Reading a nanobody's interface with a Peribacillus DUF1878 family protein

The target is a DUF1878 family protein from Peribacillus, possibly one domain of it: MKDSNLEKLYEKVETLQFHQQLMLMMLGDVKDQLYVLIIKKNLSKQEAEELLELCENVSKEYKKQKAEGFLNFNPLLQELNNKMNSKITIKELVEACRKQGVYTEVMNEFHSKFV

The starting binder is a nanobody of 126 residues: QVQLQESGGGLVQAGGSLRLSCAASGGTSSLWEMAWFRQAPGKAREFAAGIRVRSGNTDYEDSVKGRFTISRDNAKNTMYLQMNSLKPEDTAVYYCAAGELPLARIPRDPSQYDYWGKGTQVTVSS

Co-folded model of the target and the binder:
């Protein structure tokens, strides 16, 4: 066998990915769809932290703008889209957050734009 | 390895105030959430208040809302719990907890936290 350290690492990664898929199957139909999205899109811990921080910041800004009387949130939606991790679409994020029950005020507002 | 040390517990009369501190050391840059739990004699350890390390967002158990304030000093890596209008039912051992998992909600289940302090006693006399 040629240098097996890299080969062993690849095999370990493939095994972990297989175990992850099995674990997702064992969970079945779960409400934690934002976490499921993070897993299925293979976001790293850092990417997940950045995504959640972005969601928190957008949620805070939405509440501020709504309290100030704003009626048009398309600019905020565009800011989210521009800053969001390219592995995830806006529609996927909005649906996952709504199903999990997190950031629901802003995501319900954004969901109305998809209909 | 993150290490947590509570301080500021003690005896106080009902209606009084205390401020708890939780000093964090070690690999604290990995922390996502911190929280205070409390455990009264013969009861389960229960969530009291939590804070997002990055955003500063907070969450409170209903029985402490308006009386307790959680905060964090990022420069000192220290979390605080300001407890006002204390009641005898607030008597408990208070535990500092910290977690590294980036969750969308501040977790209220003790099993979701990775690091724990040894606790500090708060006693509220009538």
């Amino acid at each position: 066998m040629k240098d097996s350290n890299l080969e062993k690492l690849y095999e370990k990664v493939e095994t972990l990915q297989f175990h992850q898929q099995l674990m997702l199957m064992m969970l079945g139909d779960v409400k934690d769809q934002l976490y499921v999205l993070i897993i299925k899109k293979n976001l790293s811990k850092q990417e997940a932290e950045e995504l959640l921080e972005l969601c928190e910041n957008v949620s805070k800004e939405y509440k501020k703008q709504k309290a100030e009387g704003f009626l048009n949130f398309n600019p905020l939606l565009q800011e989210l889209n521009n800053k969001m991790n390219s592995k995830i679409t806006i529609k996927e994020l909005v649906e996952a957050c709504r199903k999990q029950g997190v950031y629901t005020e802003v995501m319900n507002e954004f969901h109305s734009k998809f209909v | 390895q993150v290490q947590l040390q509570e301080s500021g517990g003690g005896l106080v009369q009902a209606g009084g105030s205390l401020r708890l501190s939780c000093a964090a050391s070690g690999g604290t840059s990995s922390l996502w959430e911190m929280a205070w739990f409390r455990q009264a004699p013969g009861k389960a350890r229960e969530f009291a208040a939590g804070i997002r390390v990055r955003s500063g967002n907070t969450d409170y158990e209903d029985s402490v809302k308006g009386r307790f304030t959680i905060s964090r000093d990022n420069a000192k890596n220290t979390m605080y719990l300001q407890m006002n209008s204390l009641k005898p039912e607030d008597t408990a051992v208070y535990y500092c907890a910290a977690g590294e998992l980036p969750l969308a909600r501040i977790p209220r289940d003790p099993s979701q936290y990775d690091y724990w302090g040894k606790g500090t006693q708060v006693t509220v006399s009538s």

The site is mostly helical. It includes the target's acidic Glu49, Glu53 and Glu56, its basic Lys45 and Lys60, and its nonpolar or aromatic Tyr35, Ala48 and Leu52, with Val102 and Tyr103 in a nearby loop. Residues are numbered sequentially along each chain, not by an antibody scheme.

Every structure and every change in binding here is computed, and none is measured in a laboratory. Each candidate is made from the running best and compared with it. At first that is the starting nanobody, which the model cannot place reliably on the target.

Does changing the binder's serine 55 to aspartate, in CDR2, bring a gain, a loss or no change? A predicted loss. Neither version settles into a dependable pose, so there are no contacts to explain it. An added negative charge may be unwelcome near so many target glutamates, but that is only an inference. The starting design stays.

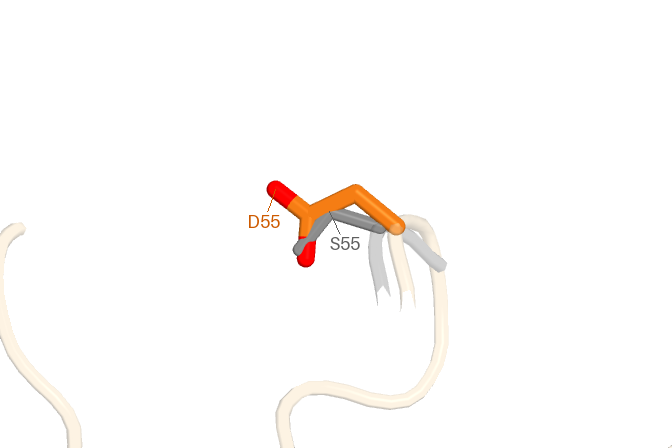
Serine 55 to aspartate, with the old binder laid onto the new pose, the old side chain gray and the new one orange; target residues, blue in these close-ups, are too distant to be drawn. Here and below, any dashes link polar atoms that lie close in one sampled model; a bond that most other predictions lack is treated as absent in the text.

Would serine 55 to proline disrupt binding? Yes, predicted binding is weaker. Proline removes a hydroxyl and restricts the backbone, but with the pose still unresolved we cannot tell whether either matters. Ser55 is retained.

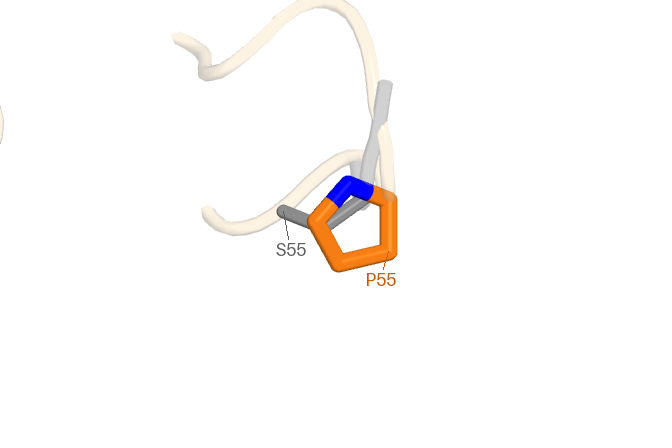
Serine 55 to proline, with the old binder laid onto the new pose and no target residue near enough to draw.

Would you call asparagine 57 to phenylalanine, also in CDR2, a gain, a loss or neutral? The model calls it a gain. The nanobody now takes a recognizable position on the target, yet the new aromatic ring makes no consistent contact, so direct interactions do not explain the improvement. This candidate becomes the running best.

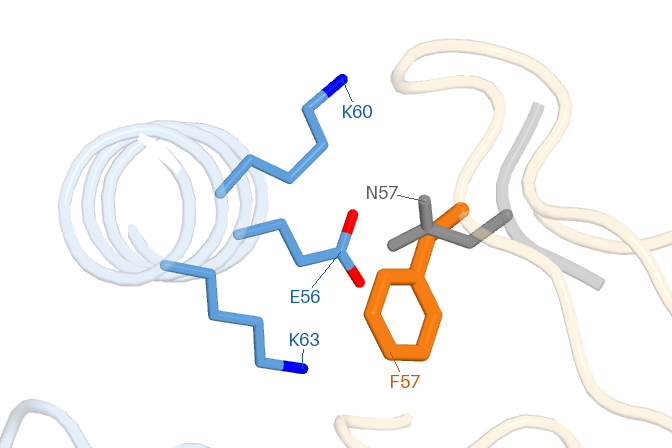
Asparagine 57 to phenylalanine, shown with target Glu56, Lys60 and Lys63.

Is tryptophan 32 to tyrosine, in CDR1, predicted to strengthen or weaken binding? To weaken it greatly. The binder's Trp32 lies against target Glu49 and Leu52, and with tyrosine the pose becomes uncertain. In this particular arrangement, the broader tryptophan ring may supply support that a smaller ring cannot. The substitution is set aside.

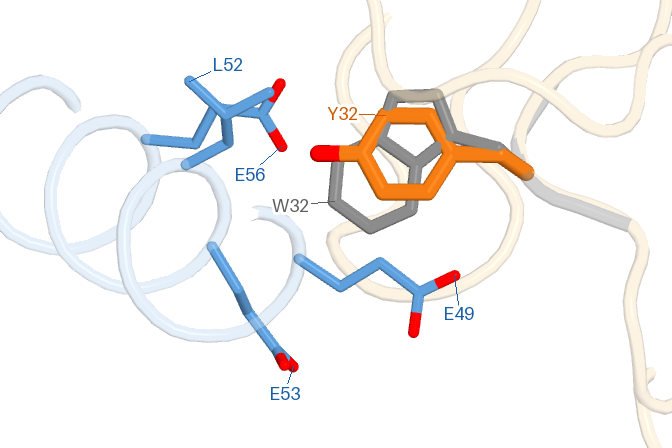
Tryptophan 32 to tyrosine, with the variant laid onto the earlier design's pose beside target Glu49, Leu52, Glu53 and Glu56.

Which way does binding move with proline 102 to tryptophan, in CDR3? Sharply downward, by prediction. The binder's compact Pro102 rests against target Lys45 and Glu49, whereas the tryptophan candidate has no reliable placement. A large, rigid double ring may be too much to fit against this helix, so Pro102 stays.

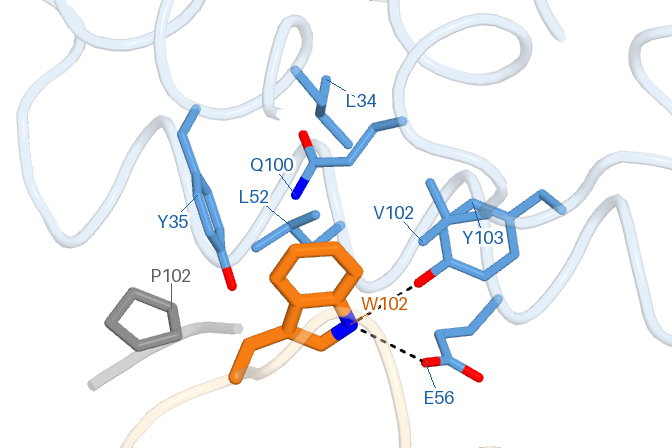
Proline 102 to tryptophan, shown with target Leu34, Tyr35, Leu52, Glu56, Gln100, Val102 and Tyr103.

Suppose the binder takes serine 30 to isoleucine, glutamate 100 to aspartate and arginine 105 to lysine together: what happens? Binding is expected to weaken a great deal. Ser30 in CDR1 and Glu100 in CDR3 only graze target Lys45. Arg105, also in CDR3, hydrogen bonds to the backbone of target Gly101 and leans on Val102. Two of the substitutions preserve charge, yet the pose dissolves. No single one can be blamed, and none is kept.

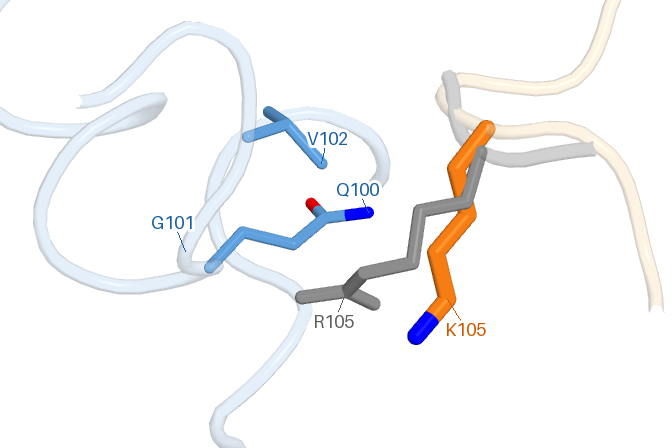
Arginine 105 to lysine, with the variant laid onto the earlier design's pose near target Gln100, Gly101 and Val102.

Is arginine 52 to histidine, in CDR2, a gain, a loss or no change? A large predicted loss. The binder's Arg52 lies along target Glu56 and forms a salt bridge with it, and the histidine candidate cannot be placed with confidence. Histidine is shorter and mostly uncharged at neutral pH, which suggests that this position needs reach and positive charge. Arg52 remains.

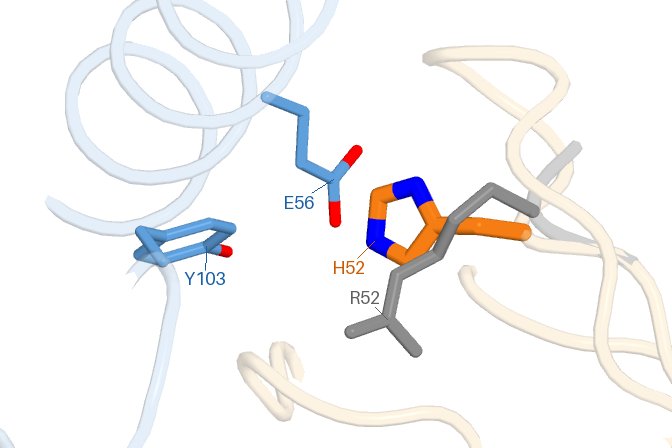
Arginine 52 to histidine, with the variant laid onto the earlier design's pose by target Glu56 and Tyr103.

Would serine 30 to glutamine, proline 102 to asparagine and leucine 103 to tyrosine together disrupt binding? Yes, severely in the model. Beforehand, the binder's Ser30 brushes target Lys45, its Pro102 meets Lys45 and Glu49, and its Leu103 sits against Tyr35. Afterward there is no trustworthy pose. Making two nonpolar CDR3 residues more polar could spoil their fit, though the three effects cannot be separated. The running best is unchanged.

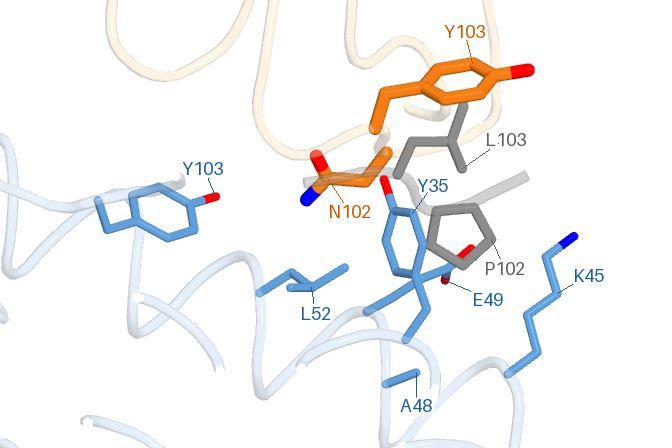
Proline 102 to asparagine and leucine 103 to tyrosine, shown with target Tyr35, Lys45, Ala48, Glu49, Leu52 and Tyr103.

How would you class arginine 52 to tyrosine, serine 55 to lysine and leucine 103 to histidine in combination? As a large loss in predicted binding. This candidate gives up the Arg52 salt bridge to target Glu56 and the Leu103 contact with target Tyr35. It also replaces Ser55, which touches and hydrogen bonds to target Glu56 while its backbone bonds to Lys60. No clear pose remains, so the added lysine does not appear to compensate, although individual costs are unknown. All three are dropped.

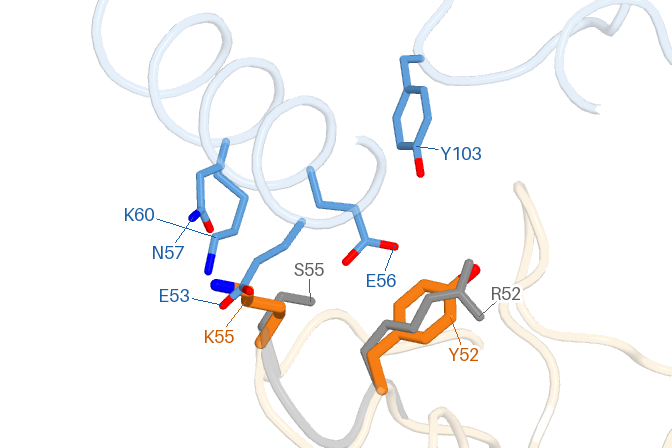
Serine 55 to lysine and arginine 52 to tyrosine, with the variant laid onto the earlier design's pose near target Glu53, Glu56, Asn57, Lys60 and Tyr103.

Should arginine 105 to glycine strengthen or weaken binding? It is predicted to strengthen it. The arginine's contacts with target Gly101 and Val102 give way to a hydrogen bond from the glycine backbone to target Tyr103. Elsewhere, the binder's Phe57 now nestles against target Ser59 and Tyr103, its Arg54 leaves Glu49 for a salt bridge with Glu53, and its Trp32 loses touch with Leu52. Removing the side chain plausibly lets CDR3 settle closer and the whole nanobody shift. This is the new running best.

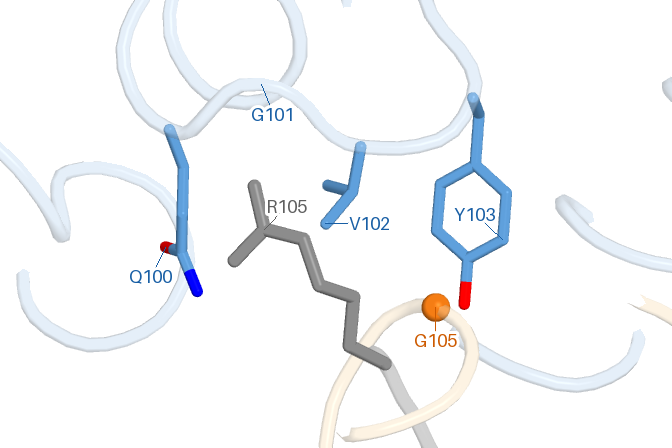
Arginine 105 to glycine, shown with target Gln100, Gly101, Val102 and Tyr103.

In which direction do glutamate 33 to glutamine, arginine 54 to lysine and glycine 105 to leucine take binding? Downward in the prediction. The binder's position 33, in CDR1, has no lasting contact either way, and Lys54 preserves the salt bridge to target Glu53. Leu105 touches target Val102 but lacks glycine's backbone bond to Tyr103. The binder gains contacts with target Leu52, Lys45 and Tyr103, while its Ser55 and Phe57 stop resting on Glu56 and Phe57 also leaves Ser59. Restoring bulk at 105 may loosen CDR2, but this candidate does not isolate that effect, and it is discarded.

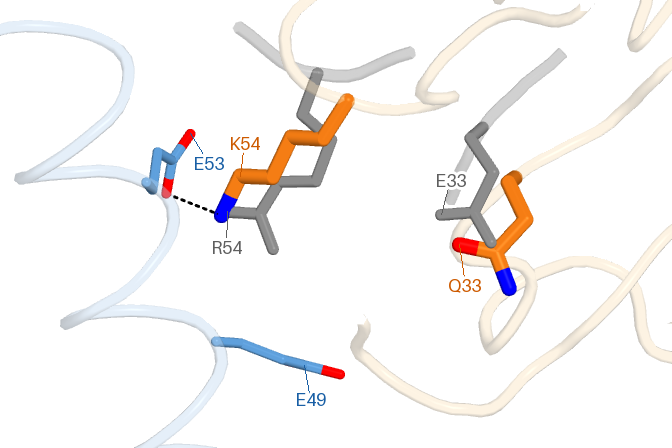
Arginine 54 to lysine and glutamate 33 to glutamine, shown with target Glu49 and Glu53.

Suppose tryptophan 32 to tyrosine is introduced into the present running best: what happens to binding? It is expected to improve. Tyrosine keeps the contact with target Glu49 and adds a hydrogen bond to it, and the binder's Pro102 regains contact with target Lys45. The same substitution fared very badly before, and the only difference in sequence is Gly105. With tryptophan already off target Leu52, a smaller ring may now cost little while its hydroxyl suits the glutamate. Tyr32 is carried forward.

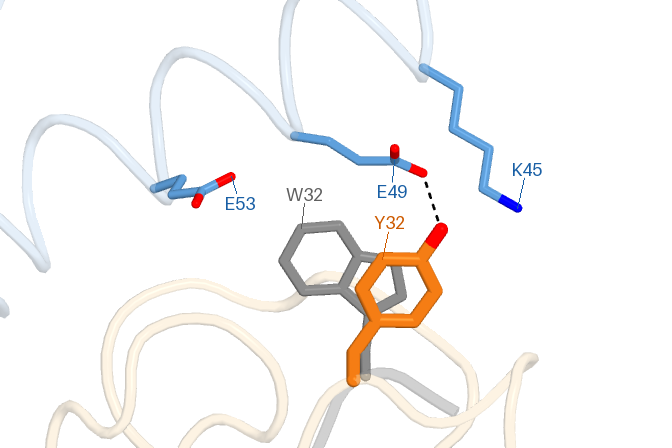
Tryptophan 32 to tyrosine, shown with target Lys45, Glu49 and Glu53.

Does glycine 105 to isoleucine give a gain, a loss or no change? A large loss, as modelled. Isoleucine only skims target Val102, and the backbone bond to target Tyr103 disappears. The binder's Tyr32 loses its hydrogen bond to Glu49, while its Arg52 and Arg54 no longer lie snugly against Glu56 and Glu53. New backbone bonds from binder Ser30 and Glu100 to target Lys45, and a contact between Ser55 and Glu53, do not make up for this. This lone substitution supports the idea that a side chain at 105 displaces the loop, and Gly105 stays.

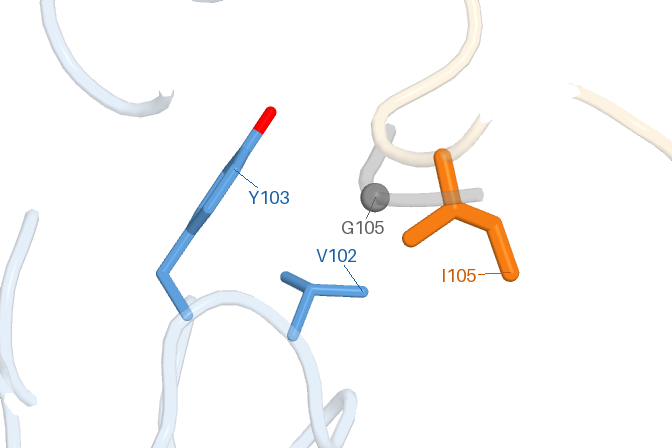
Glycine 105 to isoleucine, shown with target Val102 and Tyr103.

Would alanine 104 to tryptophan, in CDR3, disrupt binding? Yes, predicted binding falls steeply. The binder's Ala104 fits against target Tyr35 and Val102, and its backbone hydrogen bonds to Tyr35. With tryptophan, the model finds no convincing pose. A space that suits a methyl group probably cannot hold two fused rings, and Ala104 is kept.

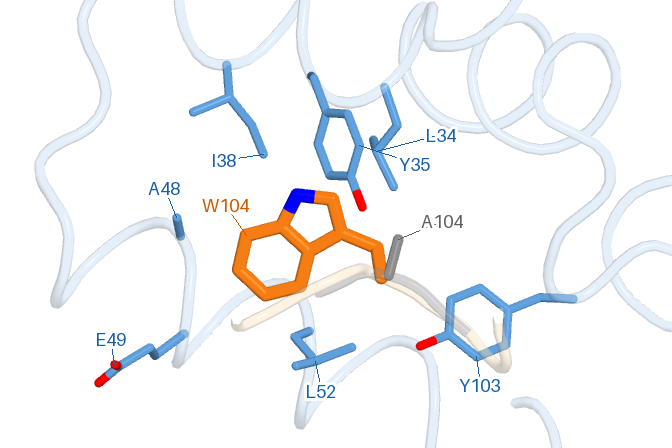
Alanine 104 to tryptophan, shown with target Leu34, Tyr35, Ile38, Ala48, Glu49, Leu52 and Tyr103.

Are leucine 31 to phenylalanine, glutamate 33 to glutamine and proline 102 to leucine together a gain, a loss or neutral? A predicted gain. The binder's CDR1 positions 31 and 33 make no persistent target contact before or after. At 102, proline's contacts with target Lys45 and Glu49 become leucine's with Ala48, Glu49 and Leu52. A flexible hydrocarbon side chain suits that partly nonpolar patch, but the credit belongs to the set because none is tested alone. All three are kept.

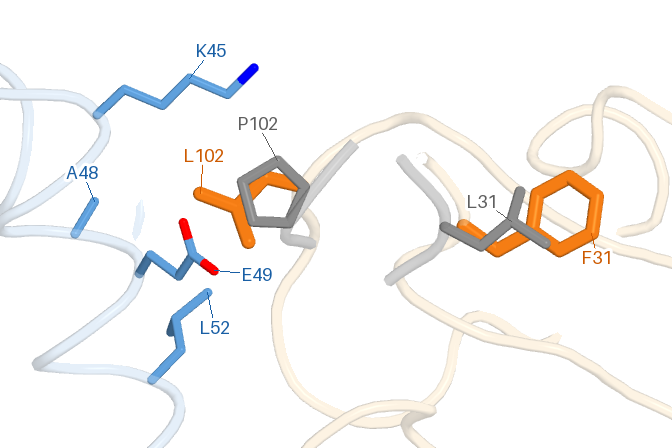
Proline 102 to leucine and leucine 31 to phenylalanine, shown with target Lys45, Ala48, Glu49 and Leu52.

That candidate is the best overall. It carries Phe31, Tyr32, Gln33, Phe57, Leu102 and Gly105, has a confidently modelled interface, and is predicted to bind far better than the start.

Its sequence is: QVQLQESGGGLVQAGGSLRLSCAASGGTSSFYQMAWFRQAPGKAREFAAGIRVRSGFTDYEDSVKGRFTISRDNAKNTMYLQMNSLKPEDTAVYYCAAGELLLAGIPRDPSQYDYWGKGTQVTVSS

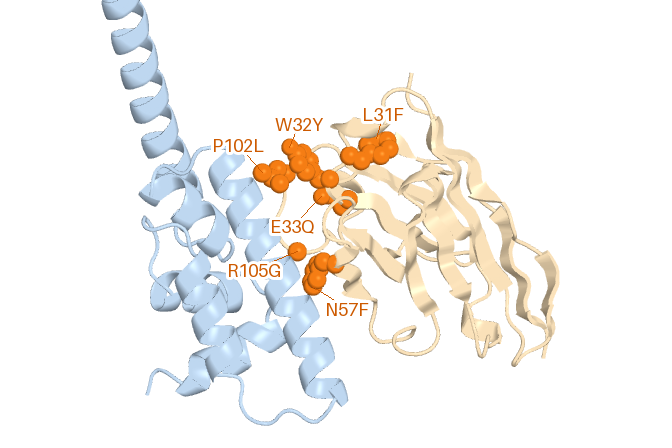
The whole final complex, with the target pale blue, the binder pale orange and the side chains that differ from the start as orange spheres.

For this target, the predictions favor a CDR2 that complements the acidic helix. The binder's Arg52 forms a salt bridge with target Glu56, and its Arg54 pairs with Glu49 and Glu53. Small, polar Ser55 hydrogen bonds to target Glu56 and, through its backbone, to Lys60. Aromatic Phe57 covers target Glu56, Ser59, Lys60 and Tyr103.

In CDR3, they favor medium-sized nonpolar side chains followed by very small residues. The binder's Leu102 meets target Ala48, Glu49 and Leu52, and its Leu103 meets Tyr35. Ala104 and Gly105 leave room for backbone hydrogen bonds to target Tyr35 and Tyr103, respectively.

The predictions argue against giving up the binder's Arg52, placing aspartate or proline at 55, putting tryptophan at 102 or 104, or restoring bulk at 105. They favor tyrosine at 32 only once Gly105 is present, so a substitution that fails in one arrangement can be worth revisiting after the interface shifts.